The target is a DUF4333 domain-containing protein from Thioalkalivibrio: MKTKMMLATAGIGLLLTGCSGGPSTGDVEQALQAATDQMAQEMAQMGMPAEDVSFDVHSRNCAEVDGGRAYDCTIEATLSDGRGNTEEIADEIRMVEGSNGWRVTR

The starting binder is a 117-residue nanobody: QVQLQESGGGLVQAGGSLRLSCKASGITGRIFLYTWYRQAPGKERELVALITILNNTNTVDSVKGRFTISRDNVQNTVYLEMNNLKPEDTAVYYCNAQGFGFIDNYWGQGTQVTVSS

The site spans a helical stretch of the target (Leu32 to Met46), the following loop, and strands that include Leu79, Glu87 to Asp91, and Arg103 to Arg106. Numbering runs sequentially along each chain, without an antibody scheme. All structures and binding effects here are inferred by computation, not observed. Each candidate is built from, and compared with, the best design so far, called the incumbent.

## Candidate 1: I53V and L54A

In the binder's CDR2, Ile53 rests against target Glu87, while Leu54 touches target Val53, Ser80, Asp81, Thr86 and Glu87. Is a candidate with I53V and L54A predicted to bind more strongly or more weakly?

Far more weakly, with no reliable pose. Both side chains shrink, so lost packing is a plausible cause, though neither change can be blamed alone.

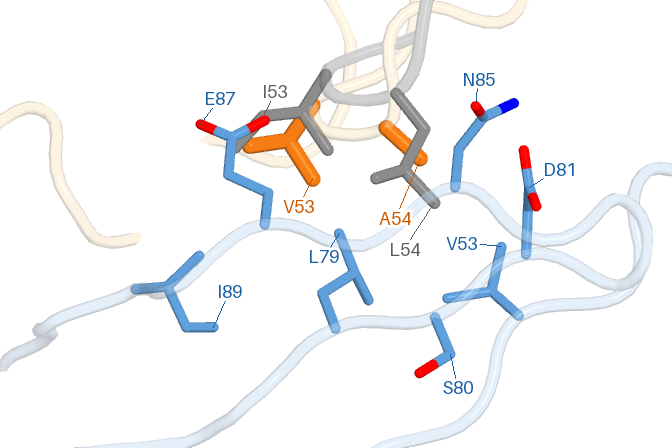
I53V and L54A near target Val53, Leu79, Asp81 and Glu87, with old side chains gray, new ones orange and target residues blue. These views use one predicted model apiece and draw its polar contacts as dashes; the description keeps to bonds found in a majority of the models.

## Candidate 2: F32Y

F32Y adds a hydroxyl to a CDR1 ring lying against target Thr36, Met39, Val53 and Leu79. Does that make a better, worse or equivalent binder?

About equivalent, by prediction, so the incumbent stays. Tyrosine keeps the same partners, suggesting that the ring does the work.

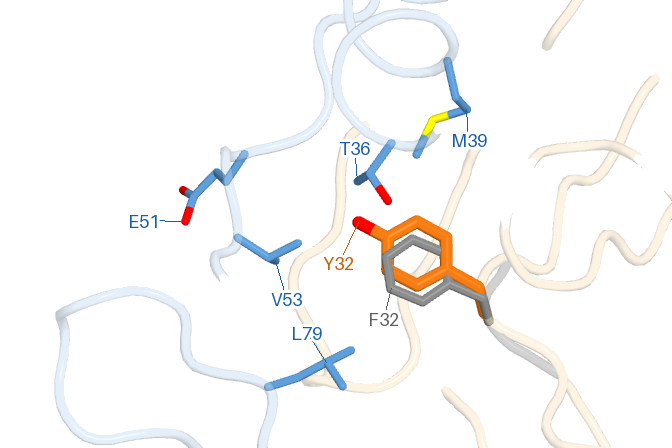
F32Y with target Thr36, Met39, Val53 and Leu79.

## Candidate 3: L54D

L54D puts a negative charge in place of the leucine touching target Val53, Asp81 and Glu87. Would this be expected to raise or lower binding?

Lower it sharply, and no dependable pose emerges. Aspartate probably sacrifices nonpolar packing while crowding the target's own acidic groups.

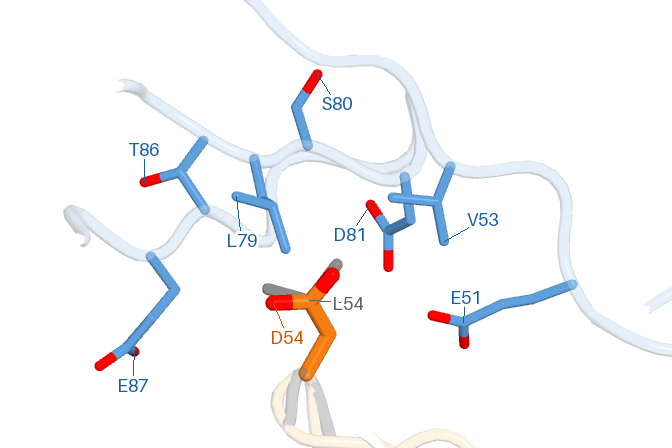
L54D overlaid on the incumbent's pose, near target Glu51, Asp81 and Glu87.

## Candidate 4: N58Y and I103F

Binder Asn58 touches target Met48 and hydrogen-bonds to the backbone of Pro49; Ile103, in CDR3, meets target Thr105 and Arg106. With N58Y and I103F, does the binder hold on any differently?

Yes, its predicted hold weakens. Phe103 adds target Val104, and Tyr58 lies against Met48 and Pro49 but lacks the hydrogen bond. That loss may matter, although the changes are not separated here.

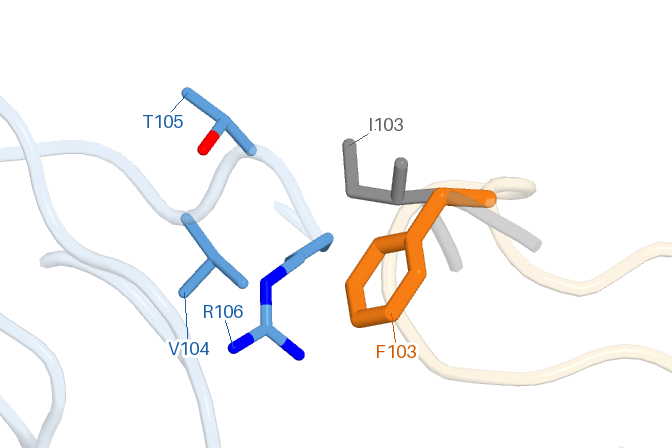
I103F with target Val104, Thr105 and Arg106.

## Candidate 5: L54K and F102W

L54K replaces the leucine beside target Asp81 and Glu87, and F102W enlarges a CDR3 ring touching target Ala35, Thr36 and Met39. Do these changes disrupt association?

Yes, severely in the prediction, which finds no convincing pose. A buried lysine charge or an oversized tryptophan could be responsible.

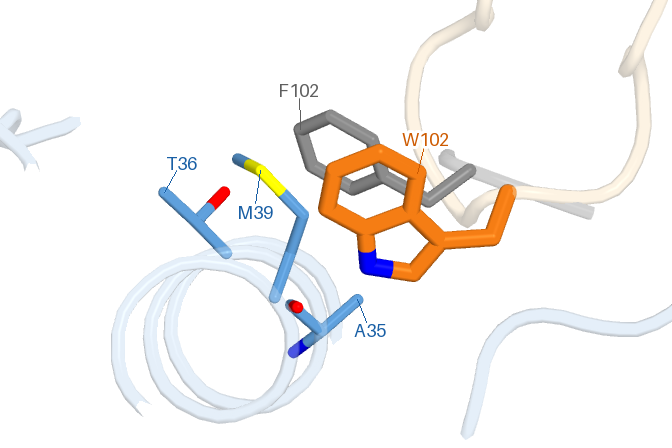
F102W overlaid on the incumbent's pose, near target Ala35, Thr36 and Met39.

## Candidate 6: L54T and N58F

L54T shortens the leucine spanning target Val53 to Glu87, while N58F replaces the asparagine bonded to target Pro49. What is the predicted verdict?

Unfavorable: weaker binding. Thr54 hydrogen-bonds to target Glu51 and touches Leu79 and Asp81, while Phe58 keeps only Met48. The new bond apparently cannot repay the combined losses.

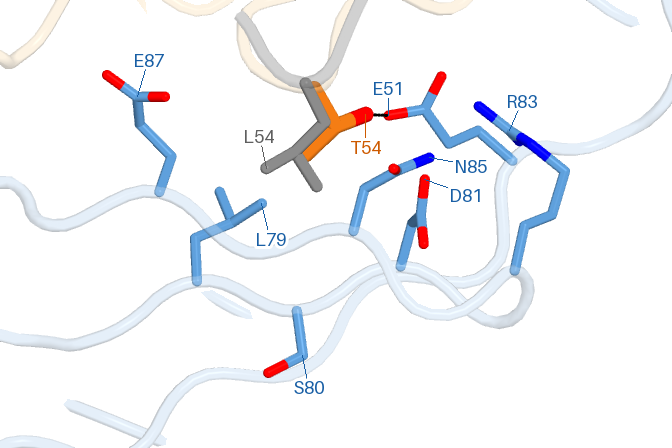
L54T with target Glu51, Leu79 and Asp81.

## Candidate 7: N58I

N58I alone makes the side chain facing target Met48 and Pro49 nonpolar. Is this candidate stronger or weaker?

Weaker, as modelled. Isoleucine touches both residues but cannot hydrogen-bond to the Pro49 backbone. All three replacements at 58 lose that bond and occur in weaker candidates, suggesting it is worth more than extra bulk.

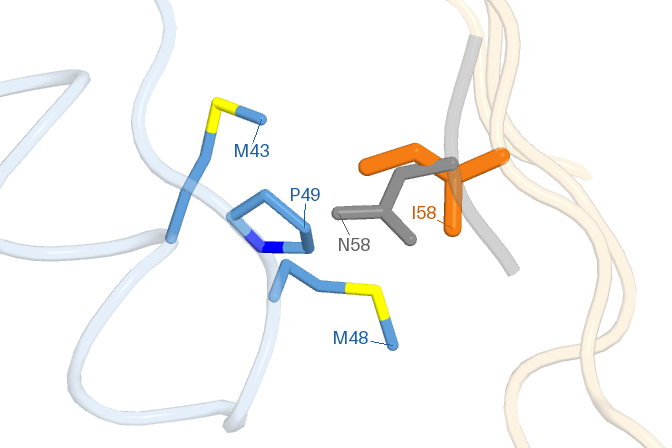
N58I with target Met43, Met48 and Pro49.

## Candidate 8: I103Y

I103Y swaps the isoleucine against target Thr105 and Arg106 for a ring with a polar tip. Better binder, worse binder or equivalent?

A better predicted binder, and the new incumbent. Tyr103 rests on target Thr105, and their backbones form a hydrogen bond. Its neighbor Phe102 leaves target Met39 and bonds, backbone to backbone, with Val104 and Thr105. CDR3 probably benefits from pairing with this strand.

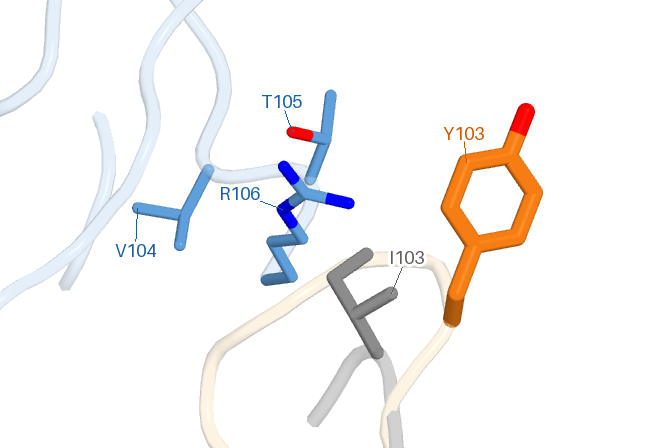
I103Y with target Val104, Thr105 and Arg106.

## Candidate 9: R30Y and L33Y

In the incumbent's CDR1, Arg30 touches target Arg106, and Leu33 touches target Met39 and Met43. Would R30Y with L33Y raise or lower binding?

Neither; predicted binding is about unchanged, and the pair is not kept. Tyr30 lies along target Ile89 to Asp91, hydrogen-bonding with Ala90 and Asp91, while Tyr33 adds target Ala50. More contacts need not mean a better design.

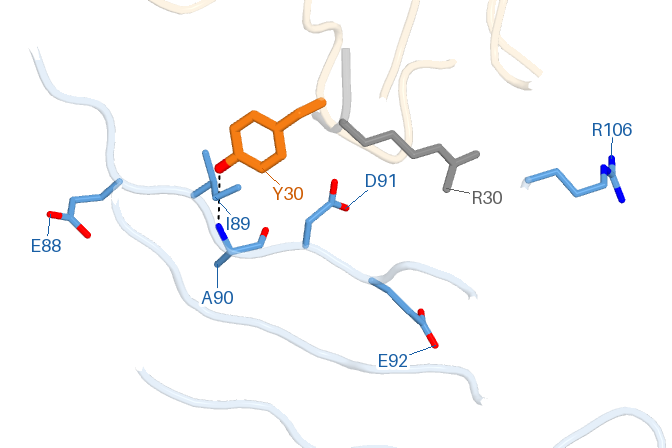
R30Y with target Ile89, Ala90, Asp91 and Arg106.

## Candidate 10: G101T

G101T gives a side chain to a CDR3 glycine that only grazes target Val104, Thr105 and Arg106. Does the binder's hold change?

Yes, it is computed to loosen. Thr101 touches target Val104, but binder Phe102 loses its backbone bond to Thr105. Glycine's smallness or flexibility may be what lets the chains pair.

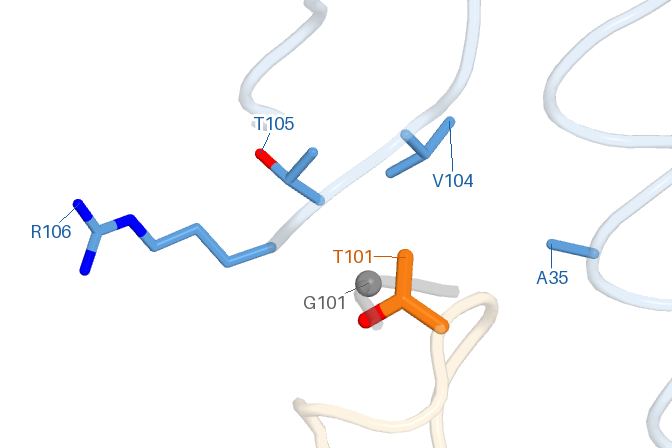
G101T with target Val104, Thr105 and Arg106.

## Candidate 11: L54R

Binder Leu54 now touches target Leu79, Ser80, Asp81, Asn85, Thr86 and Glu87. Does the positive charge of L54R disrupt association?

Yes, predicted association suffers greatly, leaving no trustworthy pose. Despite the acidic neighbors, both charges fare badly here, so the spot likely needs leucine's shape and nonpolar surface.

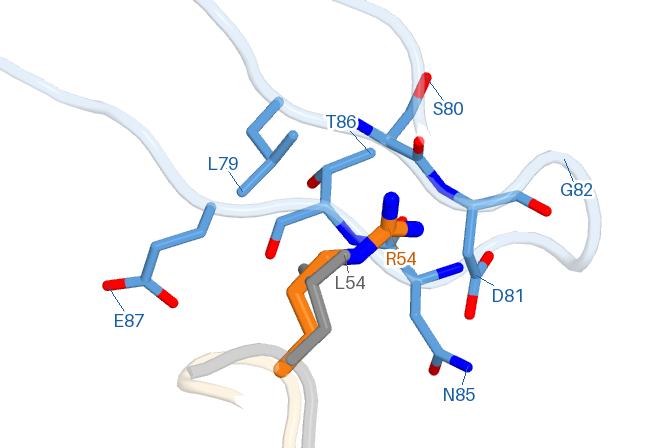
L54R overlaid on the incumbent's pose, near target Leu79, Asp81 and Glu87.

## Candidate 12: F102Y

F102Y adds a hydroxyl to the residue whose backbone bonds with target Val104 and Thr105. What is the verdict?

Very favorable: predicted binding is far stronger, and this becomes the incumbent. Tyr102 keeps the same bonds, and binder Arg30 gains contact with target Asp91. These contacts do not explain so large a gain.

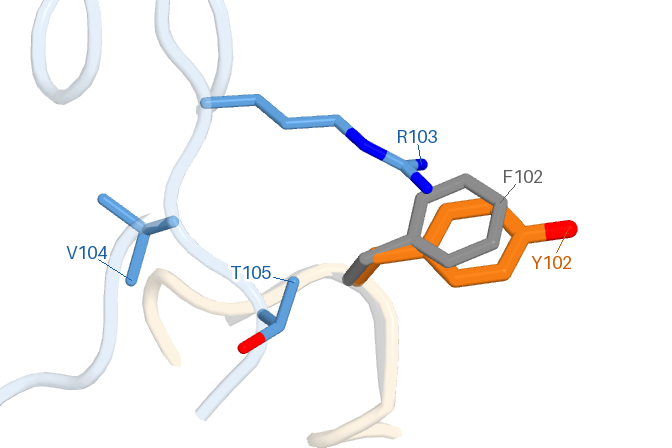
F102Y with target Arg103, Val104 and Thr105.

## Candidate 13: G101T beside Tyr102

Binder Gly101 still just brushes target Val104 to Arg106. With Tyr102 next door, is the G101T candidate stronger or weaker?

Weaker again in the prediction. Thr101 meets target Val104 and Thr105, while binder Phe100 trades target Thr36 for Ile93, and binder Phe32 trades target Val53 for Phe55. The added side chain seems to nudge nearby rings out of place.

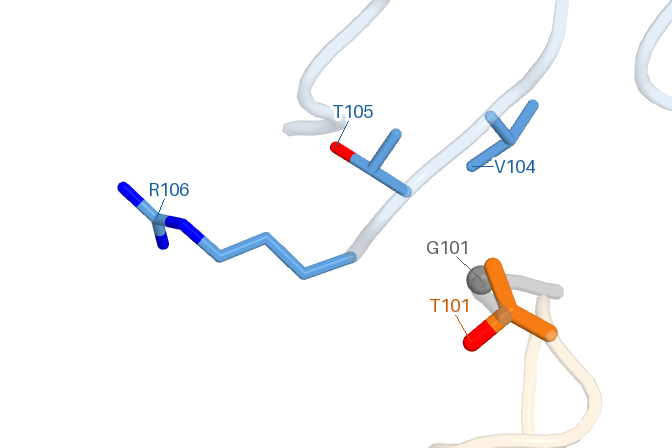
G101T with target Val104, Thr105 and Arg106.

## Candidate 14: L33S

L33S puts a small polar residue where leucine meets target Met39 and Met43. Is the result better, worse or equivalent?

Worse, by computation. Ser33 makes no lasting contact, and binder Leu50 loses target Met48. Since tyrosine was tolerated here alongside R30Y, the methionines probably need a sizable side chain to cover them.

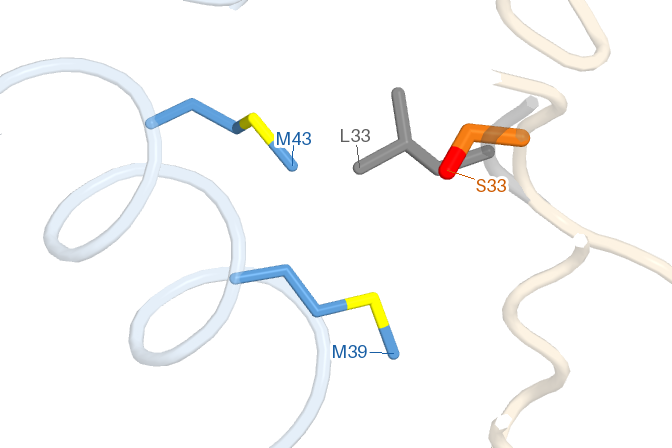
L33S with target Met39 and Met43.

## Candidate 15: L50Y and T52N

In CDR2, Leu50 touches target Met43, Met48 and Ala50, while Thr52 has no stable partner. Would L50Y with T52N be expected to raise or lower binding?

Raise it, and both changes pass into the new incumbent. Tyr50 keeps those partners and hydrogen-bonds to the backbone of target Glu51; Asn52 only skims target Val53. Packing plus a polar anchor is a plausible explanation, but neither change is tested alone.

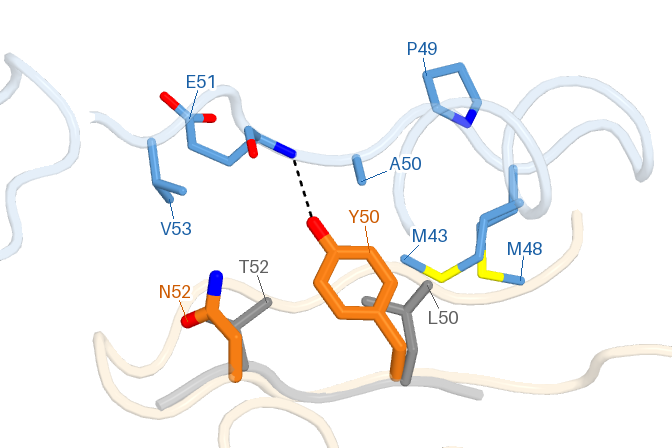
L50Y and T52N with target Met43, Met48, Ala50, Glu51 and Val53.

## Candidate 16: G101W

G101W places the largest side chain at the glycine skirting target Val104 to Arg106. Does the binder hold on differently?

Yes, its modelled hold is far weaker, and the incumbent stays. Trp101 reaches target Leu32, Asp91, Ile93 and Val104, but binder Arg30 loses contact with Ile89 and its salt bridge to Asp91. As with threonine, added bulk appears to disturb neighboring interactions.

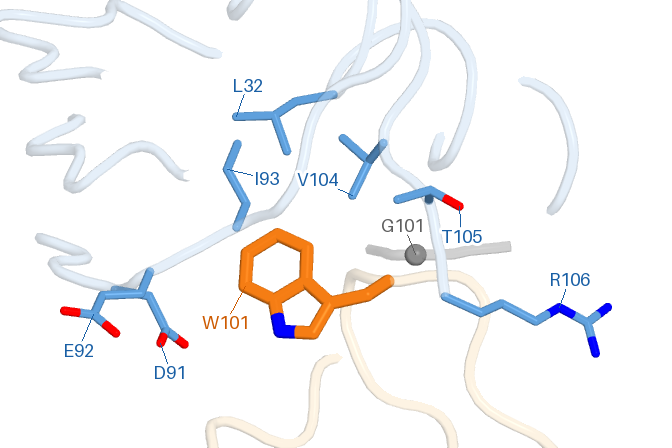
G101W with target Leu32, Asp91, Ile93 and Val104.

## What this target wants

The best design is candidate 15, which carries L50Y, T52N, F102Y and I103Y. It has a confidently modelled interface and is predicted to bind far better than the start: QVQLQESGGGLVQAGGSLRLSCKASGITGRIFLYTWYRQAPGKERELVAYINILNNTNTVDSVKGRFTISRDNVQNTVYLEMNNLKPEDTAVYYCNAQGFGYYDNYWGQGTQVTVSS

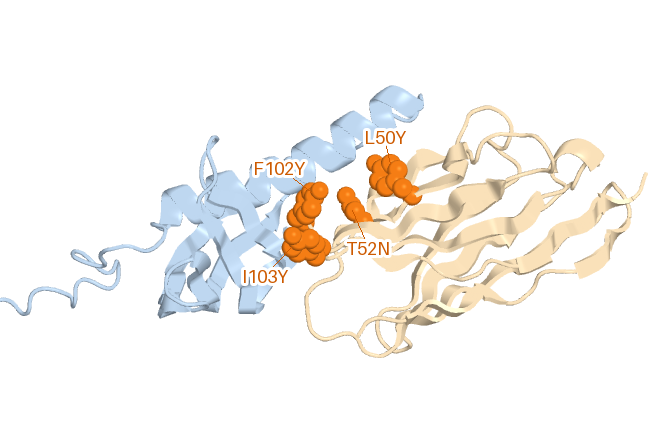
The final complex, with the target pale blue, the binder pale orange and side chains that differ from the start as orange spheres.

The predictions favor nonpolar cover for the target's methionines, supplied by binder Leu33, Tyr37, Leu47 and Tyr50. Binder Phe32 and Phe100 set rings against the helix and strands, and tyrosine serves about equally at 32. In CDR2, they favor leucine at 54, asparagine at 58 for its bond to target Pro49, and Tyr50 together with Asn52. In CDR3, they favor glycine at 101 followed by two tyrosines whose backbones pair with target Val104 and Thr105. Binder Arg30 adds a salt bridge to target Asp91.

They argue against charge at binder position 54, and probably against shrinking it, as well as against a small polar residue at 33, nonpolar bulk in place of Asn58, and added bulk at 101.